The target is a hemerythrin family protein from a Bacillota bacterium. The site is a mostly helical surface mixing nonpolar and charged side chains, and the binder is a 64-residue miniprotein.

Target sequence: MVMQWRDDLATGVELIDSQHQELIARVNRLLTACHEGRGKAEVADIVDFLGHYVVTHFRDEEELQRSVAYPEYDAHKTMHEKFLADYNQLKGQLETEGATVRLVVLVNKVVVDWLVHHISRVDKAFAAYYREQTSNKR

Starting binder: QLEEIRARKKELKELLVEYRKLKAEGPDSIFFNPDEEDSALADFMKDLQAQYEALDAEEAALEQ

Here is the predicted structure of the unmutated complex.
């Protein structure tokens, strides 16, 4: 298991925190399937999930960042745009070639190295900033 | 029993082989940076290799 939800990842905004928890759960489900030799059986579901869920999540998170004038907003948005470009290549491969072993490895690369690291480092930094900004109002 | 172990070993081996191929394709792959990754993916692939070896040992024990 690559990542566990932790309280220090929480922004305190239920929508964002629940989106991160769901994404972590879906990542761990794919990794478990791969460990059990079922990665090809699960990869199409995670690609479909990412296509709908992550676009909405990035939009919601970016809106929250703008609402508090997050200093690293532009850099954070650029990271989201790069992920979406990589995701679109993966989606295209699924549509043309199906659930191949190569696709399973590429999805693990994108999901494990990029997205999980993004949440555990970059999104964690925003969560700390957001908590500080909103705690000062009370 | 043995057939399930062999099927799981087969997919794990295919994943490990494909991972090595993608790393070897070099810097032209936009998804891989093979020489700079001290990464969670590399750690996960080590776990898959260990699982493959455990299944291999289990298979050998059952063939006794």
């Amino acid at each position: 298991m690559v990542m566990q939800w932790r309280d220090d990842l929480a922004t305190g905004v239920e929508l964002i925190d629940s989106q991160h928890q769901e994404l972590i759960a879906r990542v761990n489900r794919l990794l478990t399937a791969c460990h059990e030799g079922r990665g090809k059986a699960e990869v199409a579901d995670i690609v479909d999930f990412l296509g709908h869920y992550v676009v909405t999540h990035f939009r919601d998170e970016e809106e929250l960042q703008r609402s508090v004038a997050y200093p690293e907003y532009d850099a954070h948005k650029t990271m989201h745009e790069k992920f979406l470009a990589d995701y679109n290549q993966l989606k295209g491969q699924l549509e043309t070639e199906g659930a191949t072993v190569r696709l399973v490895v590429l999805v693990n690369k994108v999901v494990v190295d990029w997205l999980v690291h993004h949440i555990s480092r970059v999104d964690k930094a925003f969560a700390a900033y957001y908590r500080e900004q909103t705690s000062n109002k009370r | 029993q043995l057939e399930e172990i062999r099927a799981r070993k087969k997919e794990l081996k295919e994943l490990l082989v494909e991972y090595r191929k993608l790393k070897a394709e070099g810097p032209d792959s936009i998804f891989f940076n093979p020489d700079e990754e001290d990464s969670a993916l590399a750690d996960f692939m080590k776990d898959l290799q260990a699982q493959y070896e455990a299944l291999d040992a289990e298979e050998a024990a059952l063939e006794q």

Nothing here is measured; every structure and outcome is a computed prediction. Each round mutates the parent sequence, the best binder so far, and is compared with it. Mutated residues belong to the binder, and the partners they touch belong to the target.

Problem: Round 1 changes glutamate 11 to phenylalanine. Glu11 lies against target Gly37, Arg38 and Lys40, hydrogen bonding to the backbone of Gly39 and Lys40. What is the predicted binding consequence?

Solution: Improvement. Phe11 gives up the hydrogen bonds and covers Cys34, Gly37 and Gly39. Glycines leave the backbone exposed, which probably suits a flat ring. This becomes the parent sequence.

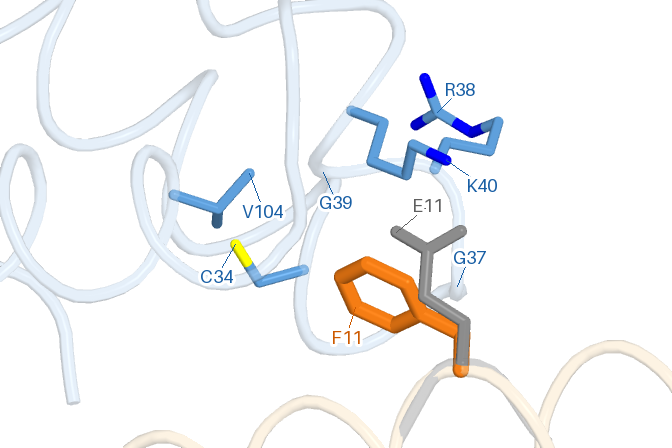
Glutamate 11 to phenylalanine near target Cys34, Gly37 and Gly39, with the old side chain gray, the new one orange and target residues blue. Dashes in these pictures mark polar contacts in a single prediction; the discussion ignores those that don't recur across predictions.

Problem: Round 2 changes glutamate 18 to alanine, serine 29 to tyrosine and leucine 48 to arginine. Glu18 touches Val101 and forms a salt bridge with Arg102, Ser29 has no steady partner, and Leu48 meets His35. What happens to binding?

Solution: It likely drops sharply. Ala18 keeps only Val101, Tyr29 finds no partner, and Arg48 just grazes Met1 and His35. The lost charge pair and weaker packing may both contribute.

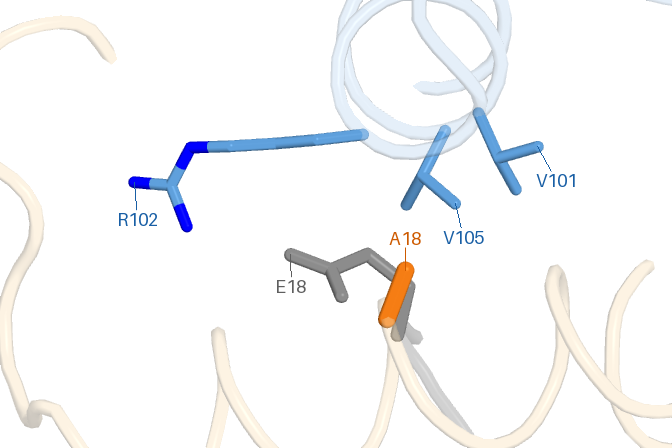
Glutamate 18 to alanine beside target Val101, Arg102 and Val105.

Problem: Round 3 changes arginine 8 to histidine, phenylalanine 11 to isoleucine and leucine 41 to aspartate. Arg8 touches target Glu36 and bonds to His35's backbone, Phe11 covers Cys34 and the glycines, and Leu41 meets Asn108 and Lys109. Does this sacrifice binding strength?

Solution: Yes, predicted strength falls steeply. His8 keeps both contacts, but Ile11 reaches only Gly37. Asp41 pairs with Lys109 and makes a backbone hydrogen bond to Asp113, yet brings like charges together. Repulsion and lost coverage are plausible causes.

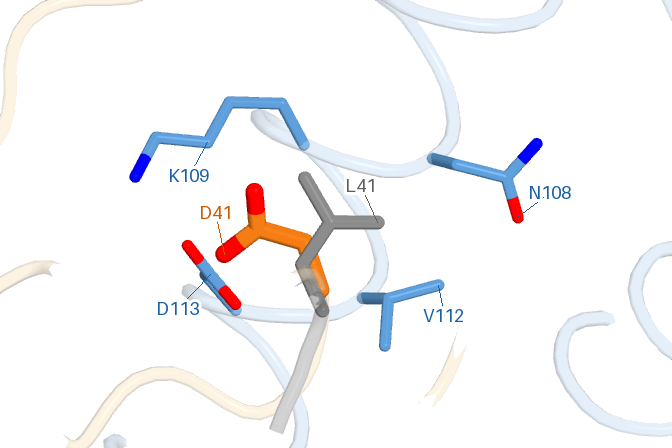
Leucine 41 to aspartate near target Asn108, Lys109 and Asp113.

Problem: Round 4 changes alanine 40 to proline. Ala40, in the third helix, only brushes Val112 and Val116. Is the variant worth pursuing?

Solution: Not for binding, which is predicted to be about unchanged. Pro40 fits more closely against both valines, but binder Ile30 leaves Gln89, perhaps offsetting the gain.

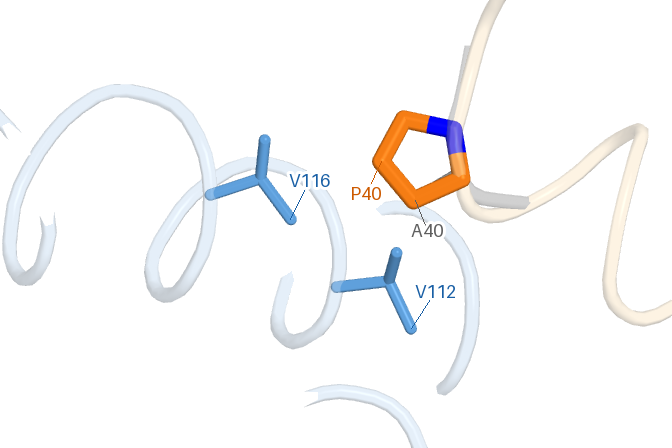
Alanine 40 to proline beside target Val112 and Val116.

Problem: Round 5 changes phenylalanine 11, which spans Cys34, Gly37 and Gly39, to valine. For binding, is this an upgrade or a downgrade?

Solution: A predicted downgrade. Val11 touches only Gly37, and binder Leu15 slips off Cys34 and Val105. Being nonpolar seems insufficient here without the ring's reach.

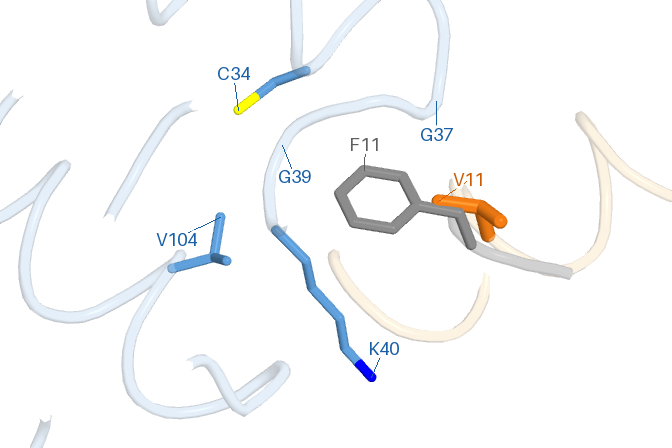
Phenylalanine 11 to valine near target Cys34, Gly37 and Gly39.

Problem: Round 6 changes glutamine 51, which rests on His35, to arginine. How does it fare against the parent sequence?

Solution: It fares about equally in the prediction. Arg51 also rests on His35, so either long side chain apparently serves.

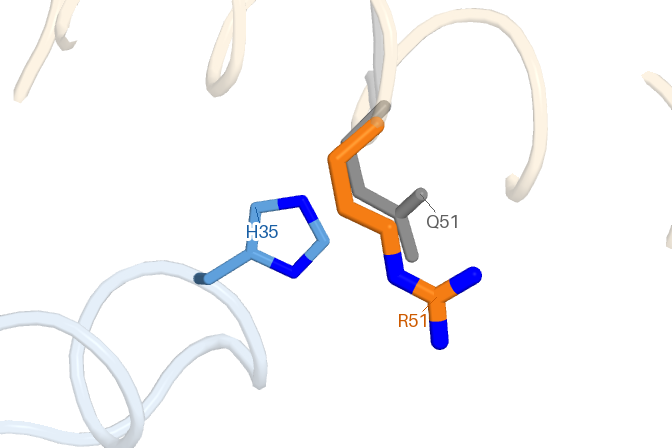
Glutamine 51 to arginine beside target His35.

Problem: Round 7 changes phenylalanine 11 to glutamate, glutamate 36 to aspartate and glutamine 51 to glutamate. Phe11 covers Cys34 and the glycines, binder Glu36 has no steady partner, and Gln51 meets His35. What is the expected effect on binding?

Solution: Decline, and a large one. Asp36 gains a salt bridge to Lys109, but Glu11 holds only Gly37 and Glu51 scarcely reaches His35. Losing the ring probably contributes.

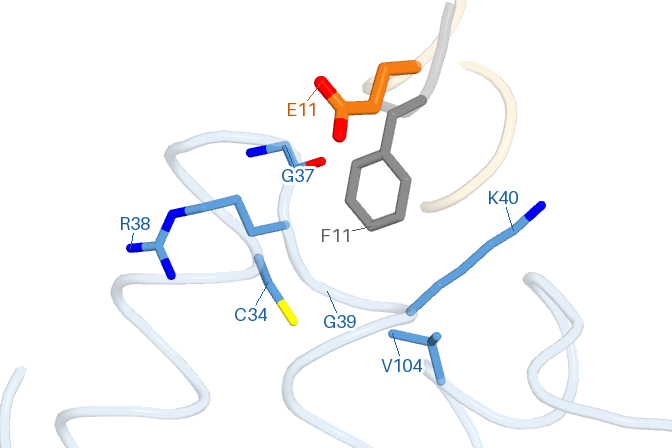
Phenylalanine 11 to glutamate near target Cys34, Gly37 and Gly39.

Problem: Round 8 changes arginine 8 to histidine, isoleucine 30 to lysine and glutamine 51 to arginine. Arg8 contacts His35's backbone and target Glu36, Ile30 touches Gln89, and Gln51 touches His35. What happens to binding?

Solution: It likely goes up. His8 adds Gly37, Arg51 stays on His35, and Lys30 only skims Gln89, while binder Phe31 and Phe32 gain contacts with Lys109. Arg51 alone made little difference, so the other mutations or the combination probably matter. All three enter the parent sequence.

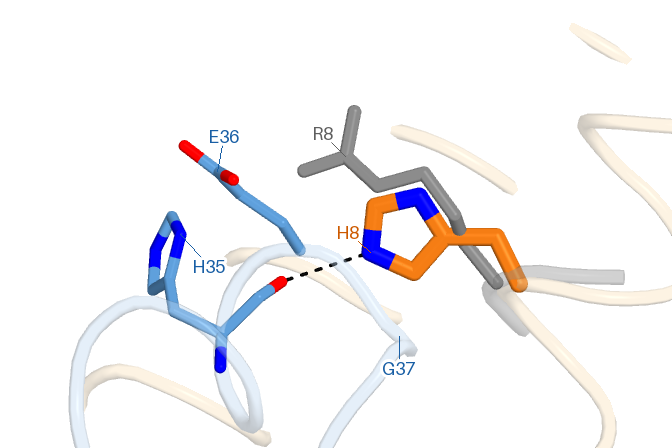
Arginine 8 to histidine beside target His35, Glu36 and Gly37.

Problem: Round 9 changes aspartate 43, which has no steady target contact, to glutamine. Does this cost binding strength?

Solution: Yes, the modelled binding weakens. Gln43 has no partner either, but binder Phe31 loses its backbone hydrogen bond to Lys109 and Leu41 leaves Val112. Any effect appears indirect.

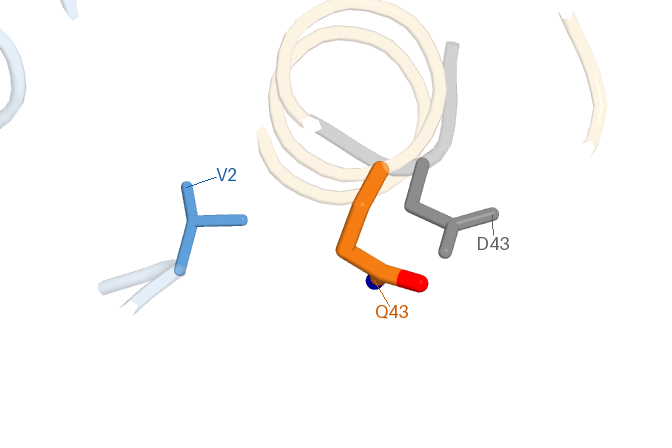
Aspartate 43 to glutamine, with target Val2.

Problem: Round 10 changes leucine 12 to lysine, lysine 30 to asparagine and arginine 51 to glutamine. Leu12 grazes Cys34 and His35, Lys30 grazes Gln89, and Arg51 rests on His35. Is this worth pursuing?

Solution: No, it is predicted to bind far worse. Lys12 and Gln51 both hydrogen bond to His35, and Asn30 brushes Leu106. However, binder His8 loses its own bond to His35 and Leu15 leaves Cys34, so the new bonds may come at the expense of fit.

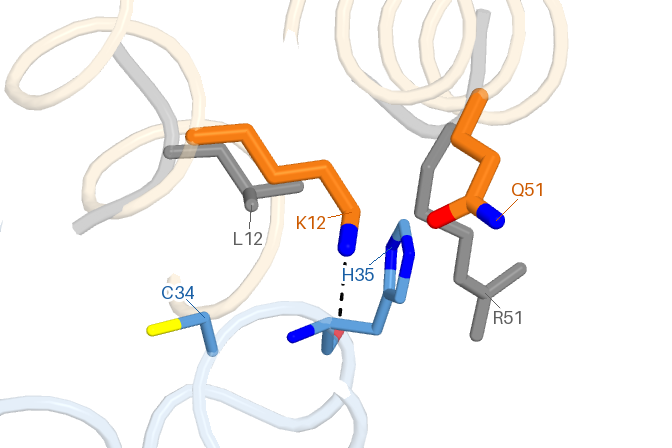
Leucine 12 to lysine and arginine 51 to glutamine near target Cys34 and His35.

Problem: Round 11 changes lysine 30 to histidine, phenylalanine 32 to leucine and alanine 40 to glycine. The old residues skim Gln89, press on Lys109 and touch Val116, respectively. Upgrade or downgrade?

Solution: A large predicted downgrade. His30 settles on Gln89, but Leu32 hardly reaches Lys109, Gly40 leaves Val116, and binder Tyr19 and Leu22 lose Val105. Smaller side chains and a helix loosened by glycine could explain it.

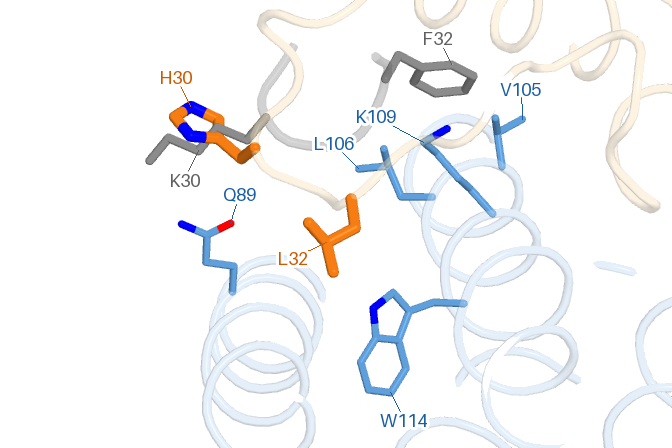
Lysine 30 to histidine and phenylalanine 32 to leucine near target Gln89, Leu106 and Lys109.

Problem: Round 12 changes leucine 15 to lysine, tyrosine 19 to valine and phenylalanine 31 to glutamate. Leu15 touches Cys34, Val101 and Val105, Tyr19 touches Val105, and Phe31 lies among Asp86, Gln89, Leu90, Leu106 and Val110. How does the variant fare?

Solution: It fares far worse in the prediction. No reliable bound arrangement emerges, so its contacts are unknown. Placing charges against largely nonpolar patches is a plausible cause.

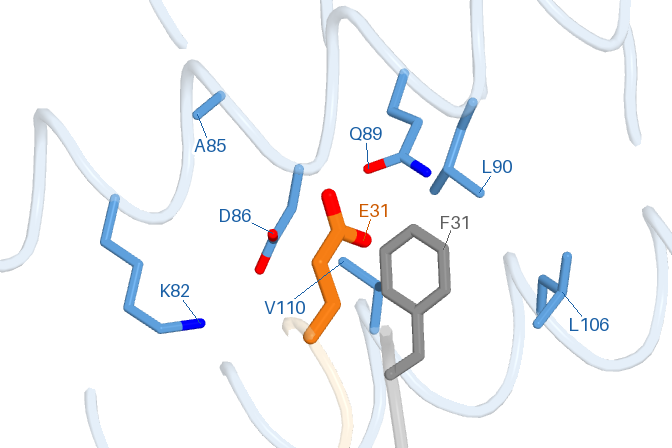
Phenylalanine 31 to glutamate, overlaid on the parent sequence's pose near target Asp86, Leu90, Leu106 and Val110.

Problem: Round 13 changes proline 34, a loop residue without a steady partner, to aspartate. What effect on binding is predicted?

Solution: None, or nearly so. Asp34 also stays clear of the target. Binder Phe31 loses its backbone bond to Lys109, suggesting that this loss alone does not explain round 9.

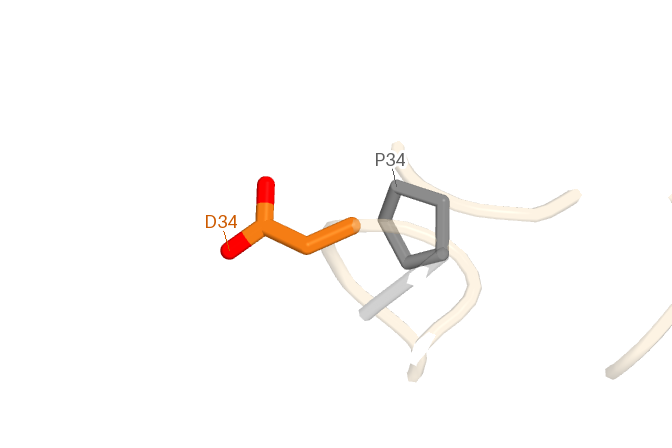
Proline 34 to aspartate, with no target residue close enough to show.

Problem: Round 14 changes leucine 15 to methionine, glutamate 25 to tryptophan and aspartate 38 to asparagine. Leu15 touches Cys34, Val101 and Val105, Glu25 pairs with Arg102, and Asp38 has no steady partner. What happens to binding?

Solution: It likely rises. Met15 keeps those contacts and adds Val104, while Trp25 and Asn38 have no lasting partners. Binder Glu18 also loses its salt bridge to Arg102, but Asp28 gains hydrogen bonds to Gln89 and Gln93. Flexible methionine may fill the patch better, though no mutation is tested alone. All three join the parent sequence.

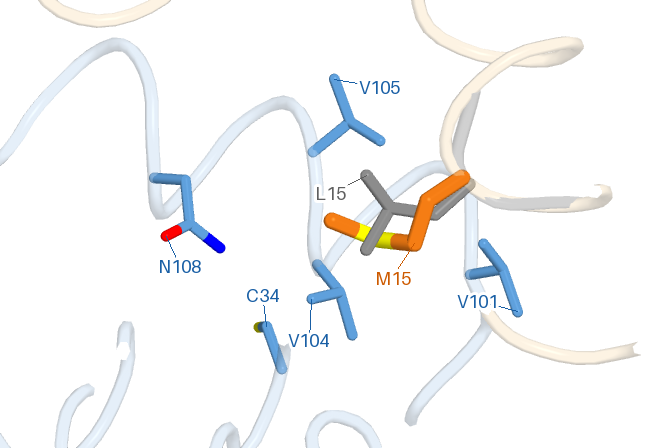
Leucine 15 to methionine among target Cys34, Val101, Val104 and Val105.

Problem: Round 15 changes histidine 8 to asparagine, glutamate 36 to aspartate and aspartate 47 to glutamate. His8 bonds to His35's backbone, binder Glu36 now lies along Lys109 in a salt bridge, and Asp47 grazes His35. Is binding strength sacrificed?

Solution: Yes, predicted strength drops. Asn8 loses the hydrogen bond, Asp36 keeps the bridge without the packing, and Glu47 still grazes His35. The shorter side chains at 8 and 36 may reach less well.

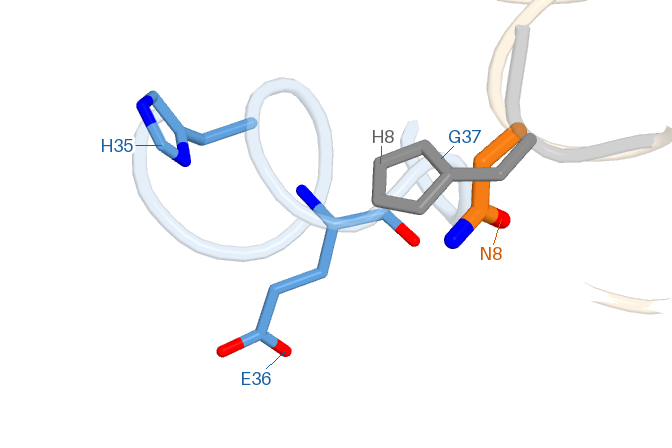
Histidine 8 to asparagine near target His35, Glu36 and Gly37.

Problem: Round 16 changes histidine 8 to leucine, aspartate 28 to lysine and alanine 40 to lysine. His8 bonds to His35's backbone, Asp28 bonds to Gln89, Gln93 and Arg102, and Ala40 brushes Val112 and Val116. Is this worth pursuing?

Solution: No, it is expected to bind much worse. Leu8 loses the hydrogen bond and Lys28 loses every partner, possibly repelled by Arg102. Lys40's new contacts with Val2 and Asp113 apparently cannot compensate.

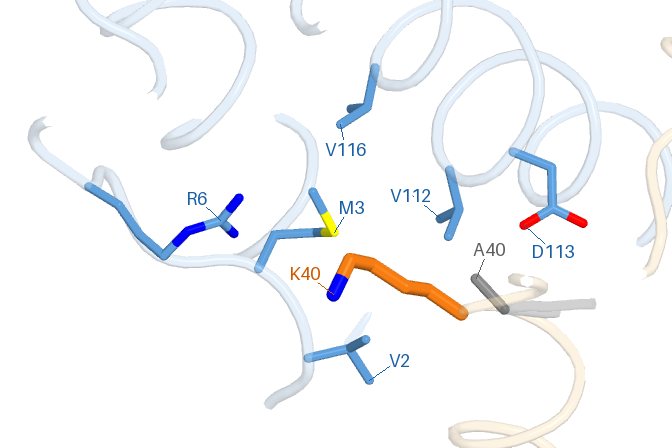
Alanine 40 to lysine near target Val2 and Asp113.

Problem: Round 17 changes aspartate 47, in faint contact with His35, to glutamate. Upgrade or downgrade?

Solution: Neither; the prediction is a sideways move. Glu47 merely skims Met1 and His35, which points to the other two mutations as the trouble in round 15.

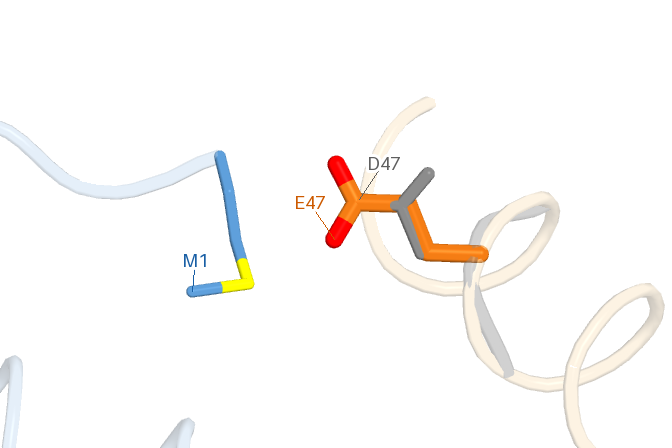
Aspartate 47 to glutamate near target Met1.

Problem: Round 18 changes phenylalanine 31 to methionine, glutamate 36 to aspartate and phenylalanine 44 to methionine. Phe31 touches Asp86, Gln89, Leu106 and Val110, binder Glu36 pairs with Lys109, and Phe44 meets Leu31 and Cys34. How does it fare?

Solution: It fares much worse in the model. Met31 loses Leu106 and Val110, Asp36 loses Lys109, and Met44 trades Cys34 for Asn108. Methionine may lack the breadth of these rings.

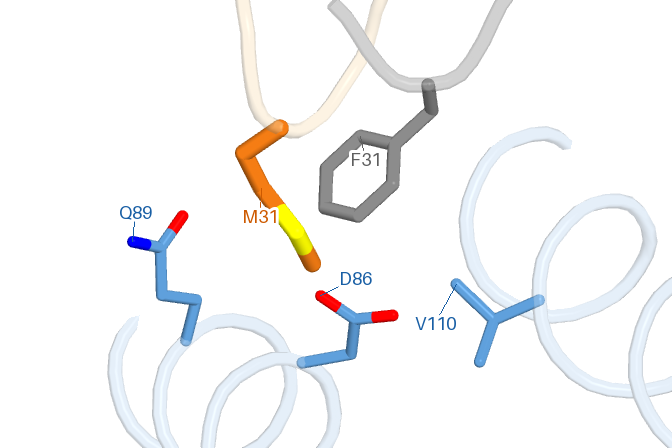
Phenylalanine 31 to methionine near target Asp86, Gln89 and Val110, with the old binder overlaid on the new pose.

Problem: Round 19 changes lysine 23 to arginine, proline 34 to aspartate and aspartate 43 to glutamine. None has a steady target contact. What is the predicted binding consequence?

Solution: None to speak of. The replacements also lack partners. The contacts do not explain why Gln43 is tolerated here but not in round 9.

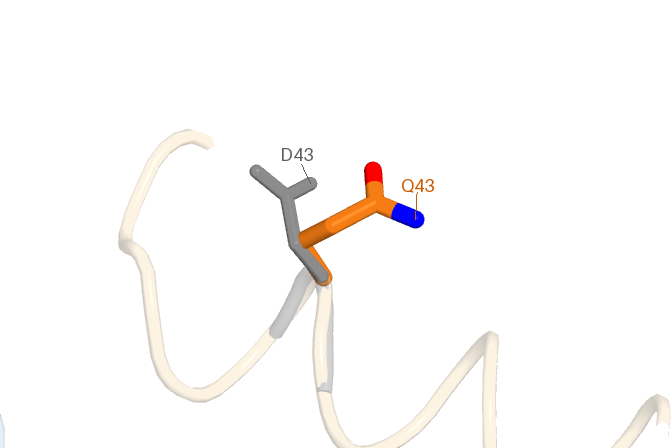
Aspartate 43 to glutamine, with no target residue near enough to draw.

The best design is the parent sequence from round 14, which carries the mutations of rounds 1, 8 and 14. Its modelled interface is confident, and it is predicted to bind far better than the start.

Final binder: QLEEIRAHKKFLKEMLVEYRKLKAWGPDSKFFNPDEENSALADFMKDLQARYEALDAEEAALEQ

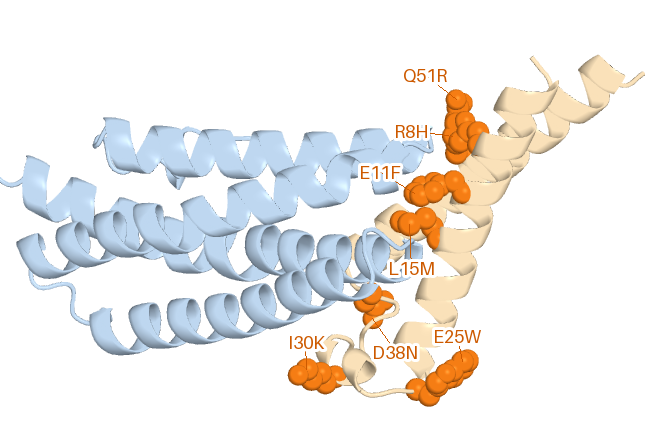
The final complex, with the target pale blue, the binder pale orange and side chains that differ from the start as orange spheres.

The predictions favor broad nonpolar coverage of this target. The clearest case is an aromatic ring at binder position 11, over target Cys34, Gly37 and Gly39. With less certainty, since these positions change only in groups, they favor methionine at 15 against Val101, Val104 and Val105, and phenylalanines at 31, 32 and 44 against Leu106, Val110, Lys109 and Leu31.

Around that packing, they favor a hydrogen-bonding side chain such as histidine at 8 for His35's backbone, aspartate at 28 for Gln89, Gln93 and Arg102, and glutamate at 36 for Lys109. They disfavor shrinking the rings, putting charges on nonpolar patches, and placing like charges near target Arg102 or Asp113. Extra hydrogen bonds do not appear to repay lost packing.